Biochemist: What surface does this 92-residue minibinder cover on its target, a CRM domain-containing protein?

The target sequence is: MLTGKQKRFLRAKAHHLKPIFQVGKDGVNENMLTQVSEALEKRELIKVNVLQNCLEDKEDVAEQLVNGTNAELVQIIGATIVLYRESEEHKTIELP

The starting binder is: NALMNYIEADFQRYAQNEIEEEAEDGVSEEEVQEYLEDGVEEYIESVEEQQELTKGDPSVQSLSPEEIRELRRRLLRLIRRLVRRFFRRLNQ

Here is the predicted structure of the unmutated complex.
């Protein structure tokens, strides 16, 4: 869904953001999906950390987050997953 | 250090993919290098953040401040090498 140009734009905007969610031993659960979805609605662009004690691969965690929140995957760098979803009520990011 | 070697290998895969994608979009060598060097700083910050969040967990390995500085140097050297190698091949 995102073009290469759109991903590049979002990666640049995300560069200085701090992760606001951490995925640890318990993996991704319904409560986290709800909280991530709410954060995406408010911020559109967020970072999620996959902690070293998480038993799942970071790629599997990213897939669960994308599918569970209908977000777009912007990038995975190290332990950080960057997600984007256009807000319905608080749109602030204009994609190129 | 096994953790540092693992991190470098992971970052290399990330960086190689980013270089290819940016070059396909016509991004200059200088812009790609700057973007990836900024990515090193972001990555180092994520390592430090993860170590803070998992402090006290015996199953989690961590890097000393000295090892983090060495990791940063290794990642910057890696980026410069990968970018130069890719664009040199592209310009042949």
């Amino acid at each position: 869904m995102l073009t290469g140009k759109q991903k590049r734009f979002l990666r640049a905007k995300a560069h200085h953001l701090k992760p606001i969610f951490q995925v640890g031993k318990d993996g991704v659960n319904e409560n986290m999906l709800t909280q991530v979805s709410e954060a995406l609605e408010k911020r559109e662009l967020i970072k999620v950390n996959v902690l070293q004690n998480c038993l799942e691969d970071k790629e599997d965690v990213a897939e669960q987050l994308v599918n569970g929140t209908n977000a777009e995957l912007v990038q995975i760098i190290g332990a950080t997953i960057v997600l984007y979803r256009e807000s319905e009520e608080h749109k602030t990011i204009e994609l190129p | 250090n096994a953790l540092m070697n693992y991190i470098e290998a992971d970052f290399q895969r990330y960086a190689q993919n980013e270089i290819e994608e940016e070059a396909e979009d016509g991004v200059s060598e200088e812009e790609v290098q700057e973007y990836l060097e900024d990515g090193v700083e972001e990555y180092i910050e994520s390592v430090e953040e993860q170590q803070e969040l998992t402090k006290g967990d015996p199953s989690v390995q961590s890097l000393s401040p000295e090892e983090i500085r060495e990791l940063r140097r290794r990642l910057l050297r890696l980026i410069r090498r990968l970018v130069r190698r890719f664009f040199r091949r592209l310009n042949q």

Structural biologist: Two binder helices lie across a basic target helix, carrying R8, R11 and H15, and the neighbouring strands, carrying K47, L51 and I77. Every structure and binding outcome here is a prediction from a modelled interface, not a measurement.

Biochemist: Take the starting binder as the parent sequence. Would the substitution T54I be expected to raise or lower binding?

Structural biologist: Neither, most likely. In the binder's second helix, isoleucine keeps threonine's contact with target L51 and also reaches Q52. Polar contacts shift elsewhere, with no evident net benefit, so T54 stays.

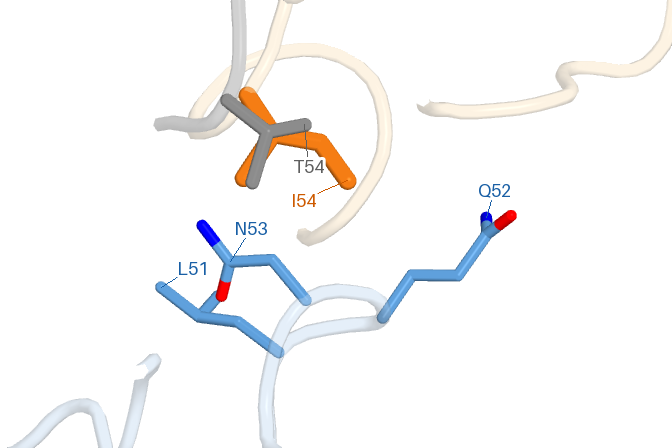
T54I beside target L51, Q52 and N53, with the old side chain gray, the new one orange and target residues blue. In every panel, a dashed line is a polar contact in that particular model; only those that persist from model to model count as bonds in the text.

Biochemist: Would Y14F/E22K/Q50F tighten or loosen the grip?

Structural biologist: Loosen it greatly, by prediction. The mutant has no reliable pose, so I can only infer from the parent. There, Y14 hydrogen-bonds to target Q75, Q50 bonds to the backbone of target V50, and E22 pairs with target R8 and R11. Phenylalanines cannot make those hydrogen bonds, and lysine could repel the arginines.

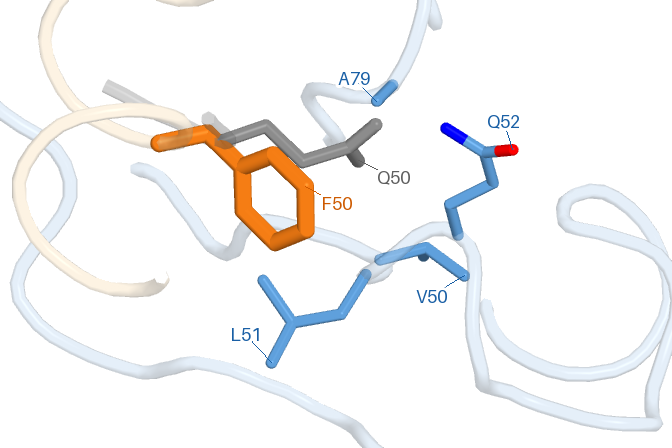
Q50F laid onto the parent's pose, near target V50, L51 and Q52.

Biochemist: Does D10L/Y14F/E18R make a better binder?

Structural biologist: No, a worse one is predicted, and its placement is uncertain. These first-helix substitutions remove Y14's hydroxyl and the acids that pair with target K58 and R11. Arginine facing R11 may be unfavorable, but its effect isn't isolated.

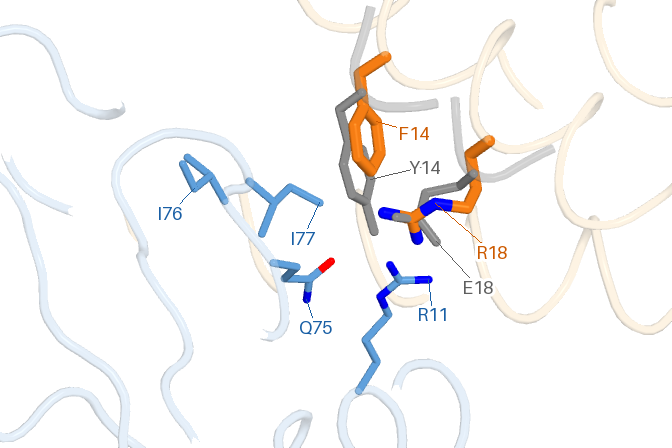
Y14F/E18R with target R11, Q75 and I77.

Biochemist: True or false: E49Q would cost some binding.

Structural biologist: False; predicted binding is retained. The second-helix glutamate only grazes target N49, so its charge probably contributes little. Glutamine rests against target P19, while binder F11 loses contact with target I77.

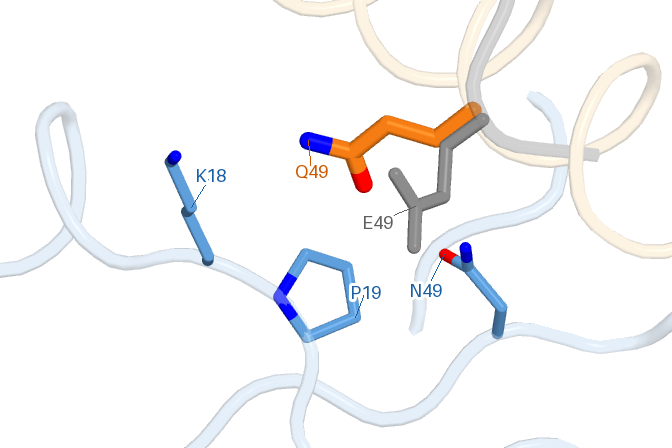
E49Q with target K18, P19 and N49.

Biochemist: Is D10Q/D38S/Y43T a worse binder than the parent sequence?

Structural biologist: No, it is expected to bind about the same. These positions give up the salt bridge to target K58 and packing on H15 and I77, though T43 still meets target G78. New hydrogen bonds from binder S46 and Q50 to the target backbone may compensate.

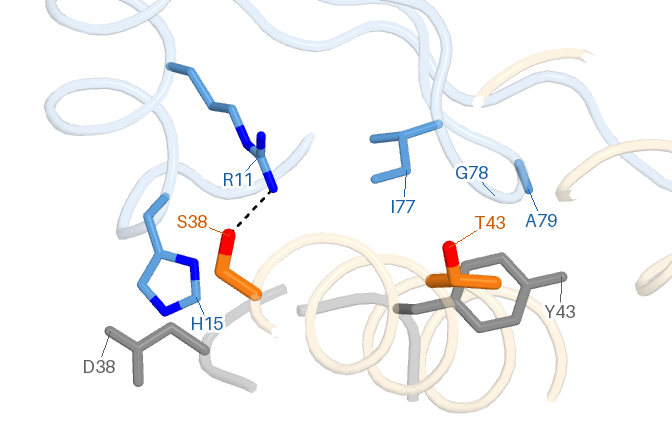
D38S/Y43T with target H15, I77 and G78.

Biochemist: Should D38N alone raise or lower binding?

Structural biologist: Neither, in the model. The neutral amide only brushes target H15, where aspartate packs against it, suggesting that this acid is dispensable.

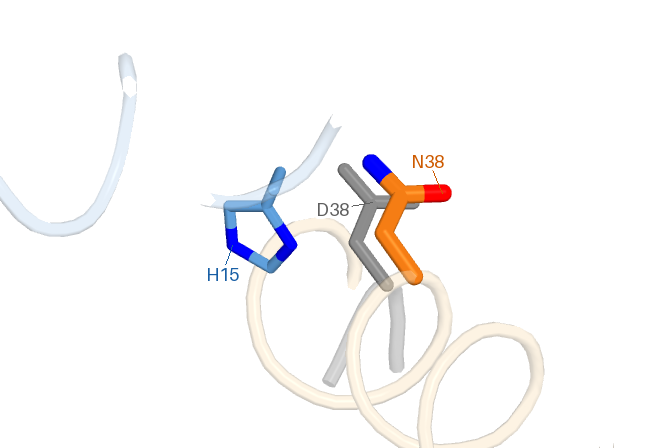
D38N beside target H15.

Biochemist: Would E31D tighten or loosen the hold?

Structural biologist: Neither is predicted. This second-helix glutamate scarcely reaches target R8, and the shorter aspartate has no stable contact, so there seems little to lose.

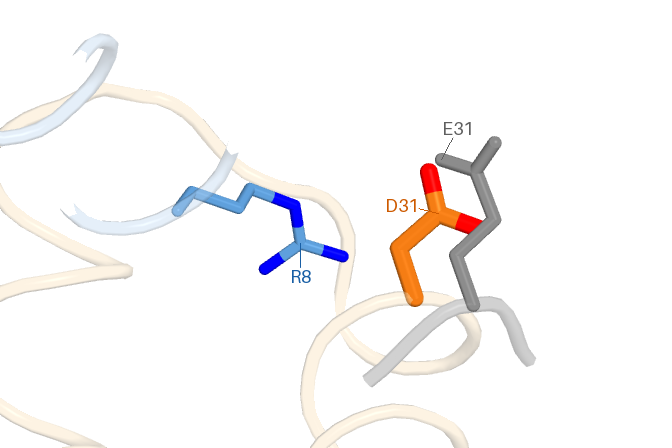
E31D beside target R8.

Biochemist: Does L53F improve the binder?

Structural biologist: No, computed binding is much the same. Late in the second helix, either side chain lies against target Q22 and L51, and the larger ring finds no additional partner. The starting binder remains the parent sequence.

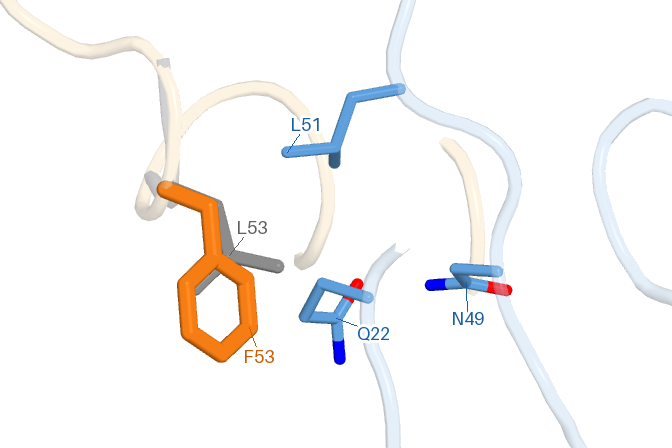
L53F with target Q22, N49 and L51.

Biochemist: True or false: Y35D would sacrifice some binding.

Structural biologist: False; it brings a large predicted gain and becomes the parent sequence. The contacts don't readily explain that. Tyrosine, on the second helix, packs and hydrogen-bonds with target R11, whereas aspartate merely grazes R8. Negative charge may suit this basic patch. Elsewhere, some contacts disappear, while binder E42 gains packing on target I77 and binder S46 bonds to the backbone of target A79.

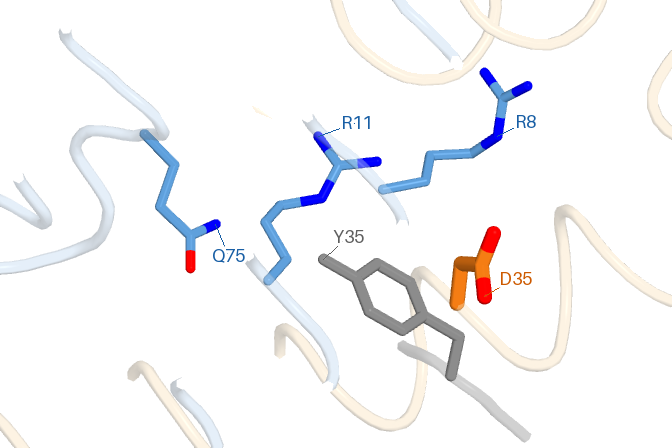
Y35D with target R8, R11 and Q75.

Biochemist: Is F11Y/E42H/E49T worse than that new parent?

Structural biologist: Yes, it is predicted to bind worse. Y11 gains packing on target I77, and position 49 stays peripheral. H42 preserves contacts with target H15 and I77 but loses glutamate's salt bridge to K47, a plausible cause, though not an isolated one.

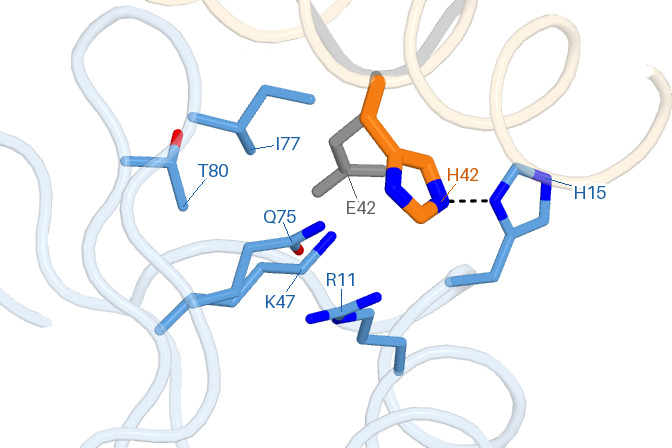
E42H with target H15, K47 and I77.

Biochemist: Would E42D/S46N/Q50I be expected to raise or lower binding?

Structural biologist: Lower it sharply, the model says. The shorter D42 touches target H15 but loses the hydrogen bond to it, along with the K47 and I77 contacts, so charge alone may not suffice. N46 bonds to target T80 instead of A79. I50 lies against target N49 but cannot replace glutamine's hydrogen bonds to the V50 and Q52 backbone.

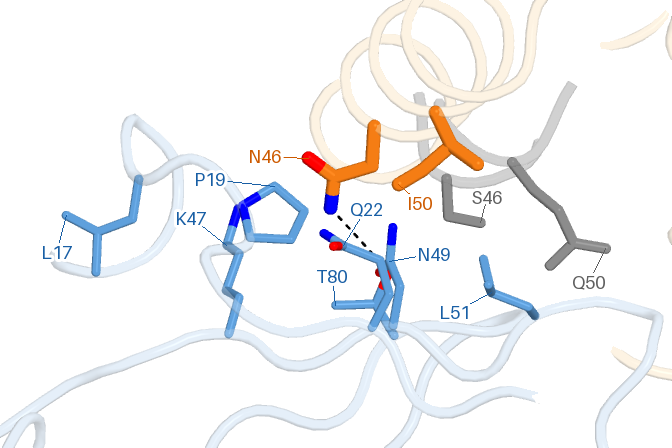
S46N/Q50I with target N49, L51 and T80.

Biochemist: Would E18L tighten or loosen the grip?

Structural biologist: Tighten it considerably, by prediction, and it is carried forward. This first-helix position trades a salt bridge with target R11 for packing against it. Binder E21 now pairs with that arginine, while binder E22 and D35 replace D25 in pairing with target R8. Leucine plausibly covers R11's hydrocarbon stem while nearby acids satisfy the charge.

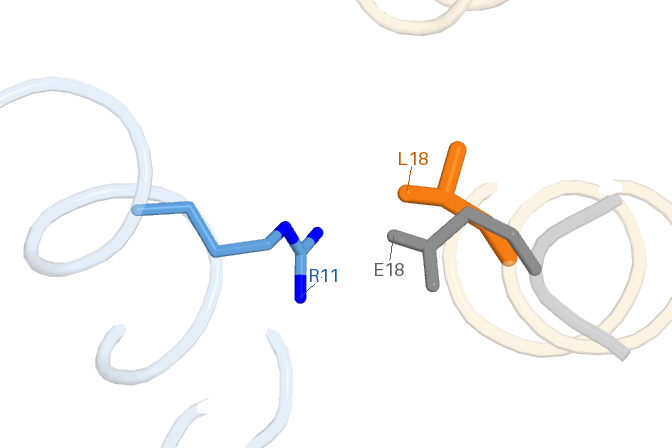
E18L beside target R11.

Biochemist: Does D38V/Y43M/E49L make this a better binder?

Structural biologist: Yes, predicted binding improves, and this mutant becomes the parent sequence. V38 packs against target H15, which aspartate only skims, and L49 adds target N49 to the existing P19 contact. M43 keeps target G78 but releases I77. Better nonpolar coverage may explain the gain, though no single substitution can take the credit.

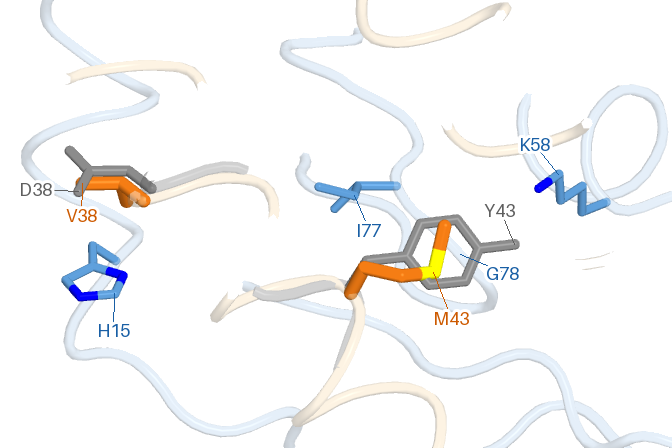
D38V/Y43M with target H15, I77 and G78.

Biochemist: True or false: S46W would cost some binding.

Structural biologist: True, a loss is predicted. Tryptophan bonds to target N49 and covers G78 and A79, but gives up serine's bond to the A79 backbone. Binder Y14, L49 and Q50 each lose a contact too, suggesting that bulk midway along the second helix disturbs the fit.

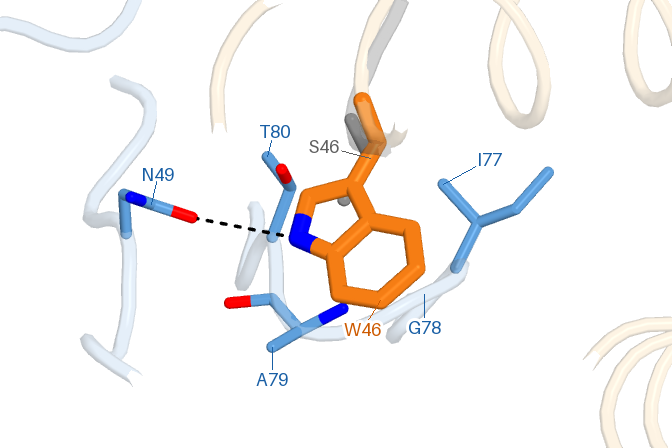
S46W with target N49, G78 and A79.

Biochemist: Is Y14L/V38N/E42T worse than the parent sequence?

Structural biologist: Yes, modelled binding is weaker. L14 keeps target I77 but loses Q75, and N38 still meets target H15. T42 touches target I77 and T80 without glutamate's bonds to H15 and K47. The missing polar links probably outweigh the contacts gained elsewhere.

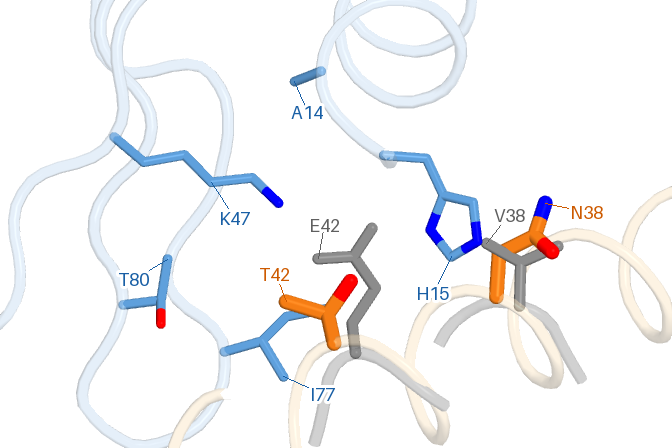
V38N/E42T with target H15, K47, I77 and T80.

Biochemist: Should F11W raise or lower binding?

Structural biologist: Neither is expected. Phenylalanine, on the first helix, hardly reaches target I77, and tryptophan finds no lasting contact despite its size. F11 stays.

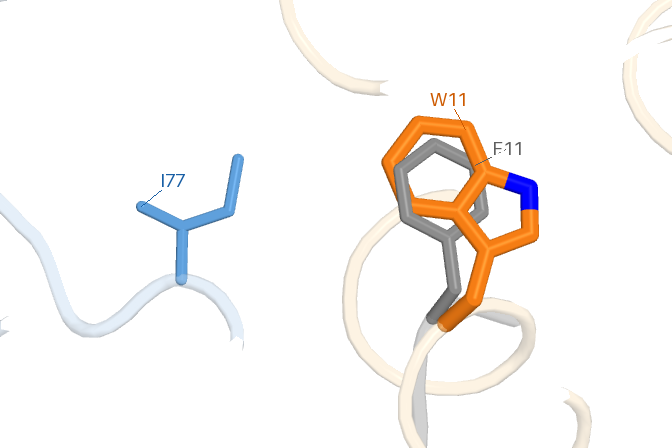
F11W beside target I77.

Biochemist: Would D10Q/Y14L/E42I tighten or loosen the hold?

Structural biologist: Loosen it greatly, according to the prediction. L14 and I42 still lie against target I77, but the salt bridges to target K58 and K47 and the hydrogen bonds to Q75 and H15 vanish. Binder L18 also comes off target R11. D10Q is tolerated in an earlier mutant, so I suspect positions 14 and 42 more.

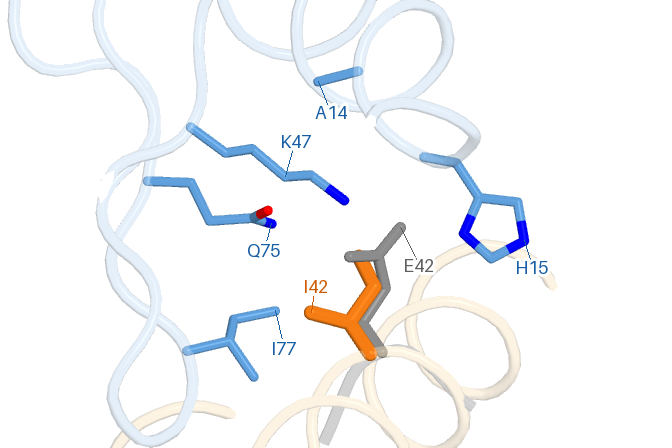
E42I with target H15, K47 and I77.

Biochemist: Does Q16M/V38E/G39A make a better binder?

Structural biologist: No, it is predicted to be about the same, so the parent sequence stands. Position 16 has no stable target contact either way, and position 39 only brushes target I77. E38 adds a hydrogen bond to target H15 without apparent benefit.

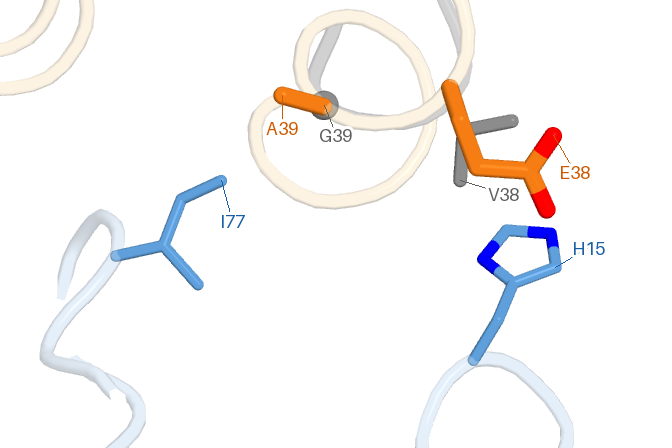
V38E/G39A with target H15 and I77.

Biochemist: Which design comes out best overall?

Structural biologist: The one carrying E18L/Y35D/D38V/Y43M/E49L. It has a confidently modelled interface and is predicted to bind far better than the start.

Its sequence is: NALMNYIEADFQRYAQNLIEEEAEDGVSEEEVQEDLEVGVEEMIESVELQQELTKGDPSVQSLSPEEIRELRRRLLRLIRRLVRRFFRRLNQ

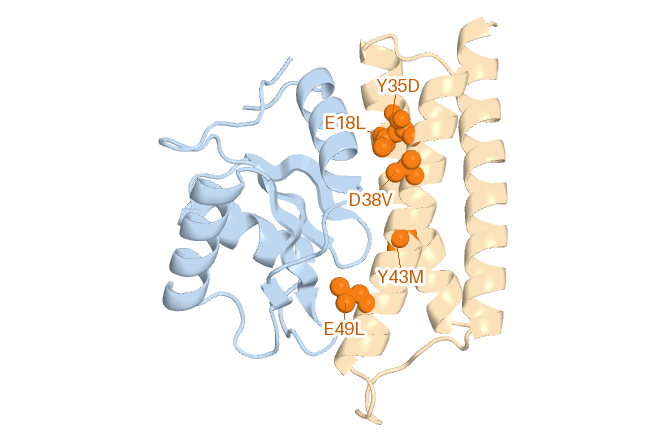
The final complex, with the target pale blue, the binder pale orange and side chains that differ from the start as orange spheres.

Biochemist: So what does this target want from a binder?

Structural biologist: Around target R8 and R11, the predictions favor acids at binder positions 21, 22 and 35, with leucine at 18 lying against R11. Y35D and E18L are the clearest evidence, since each helps as a single substitution.

Across the strands, they favor polar side chains with the right reach: E42 for target H15 and K47, Y14 for target Q75 and I77, and Q50 and a small S46 for the target backbone. Every mutant replacing Y14, E42 or Q50 fares worse, although always alongside other substitutions. Nonpolar V38, M43 and L49 are favored as a group, while leucine or phenylalanine at 53 can cover target L51.

The predictions argue against tryptophan at 46, against stripping out those polar contacts and, more tentatively, against positive charges facing the target's arginines. Extra bulk at binder position 11 or 53 offers no predicted gain.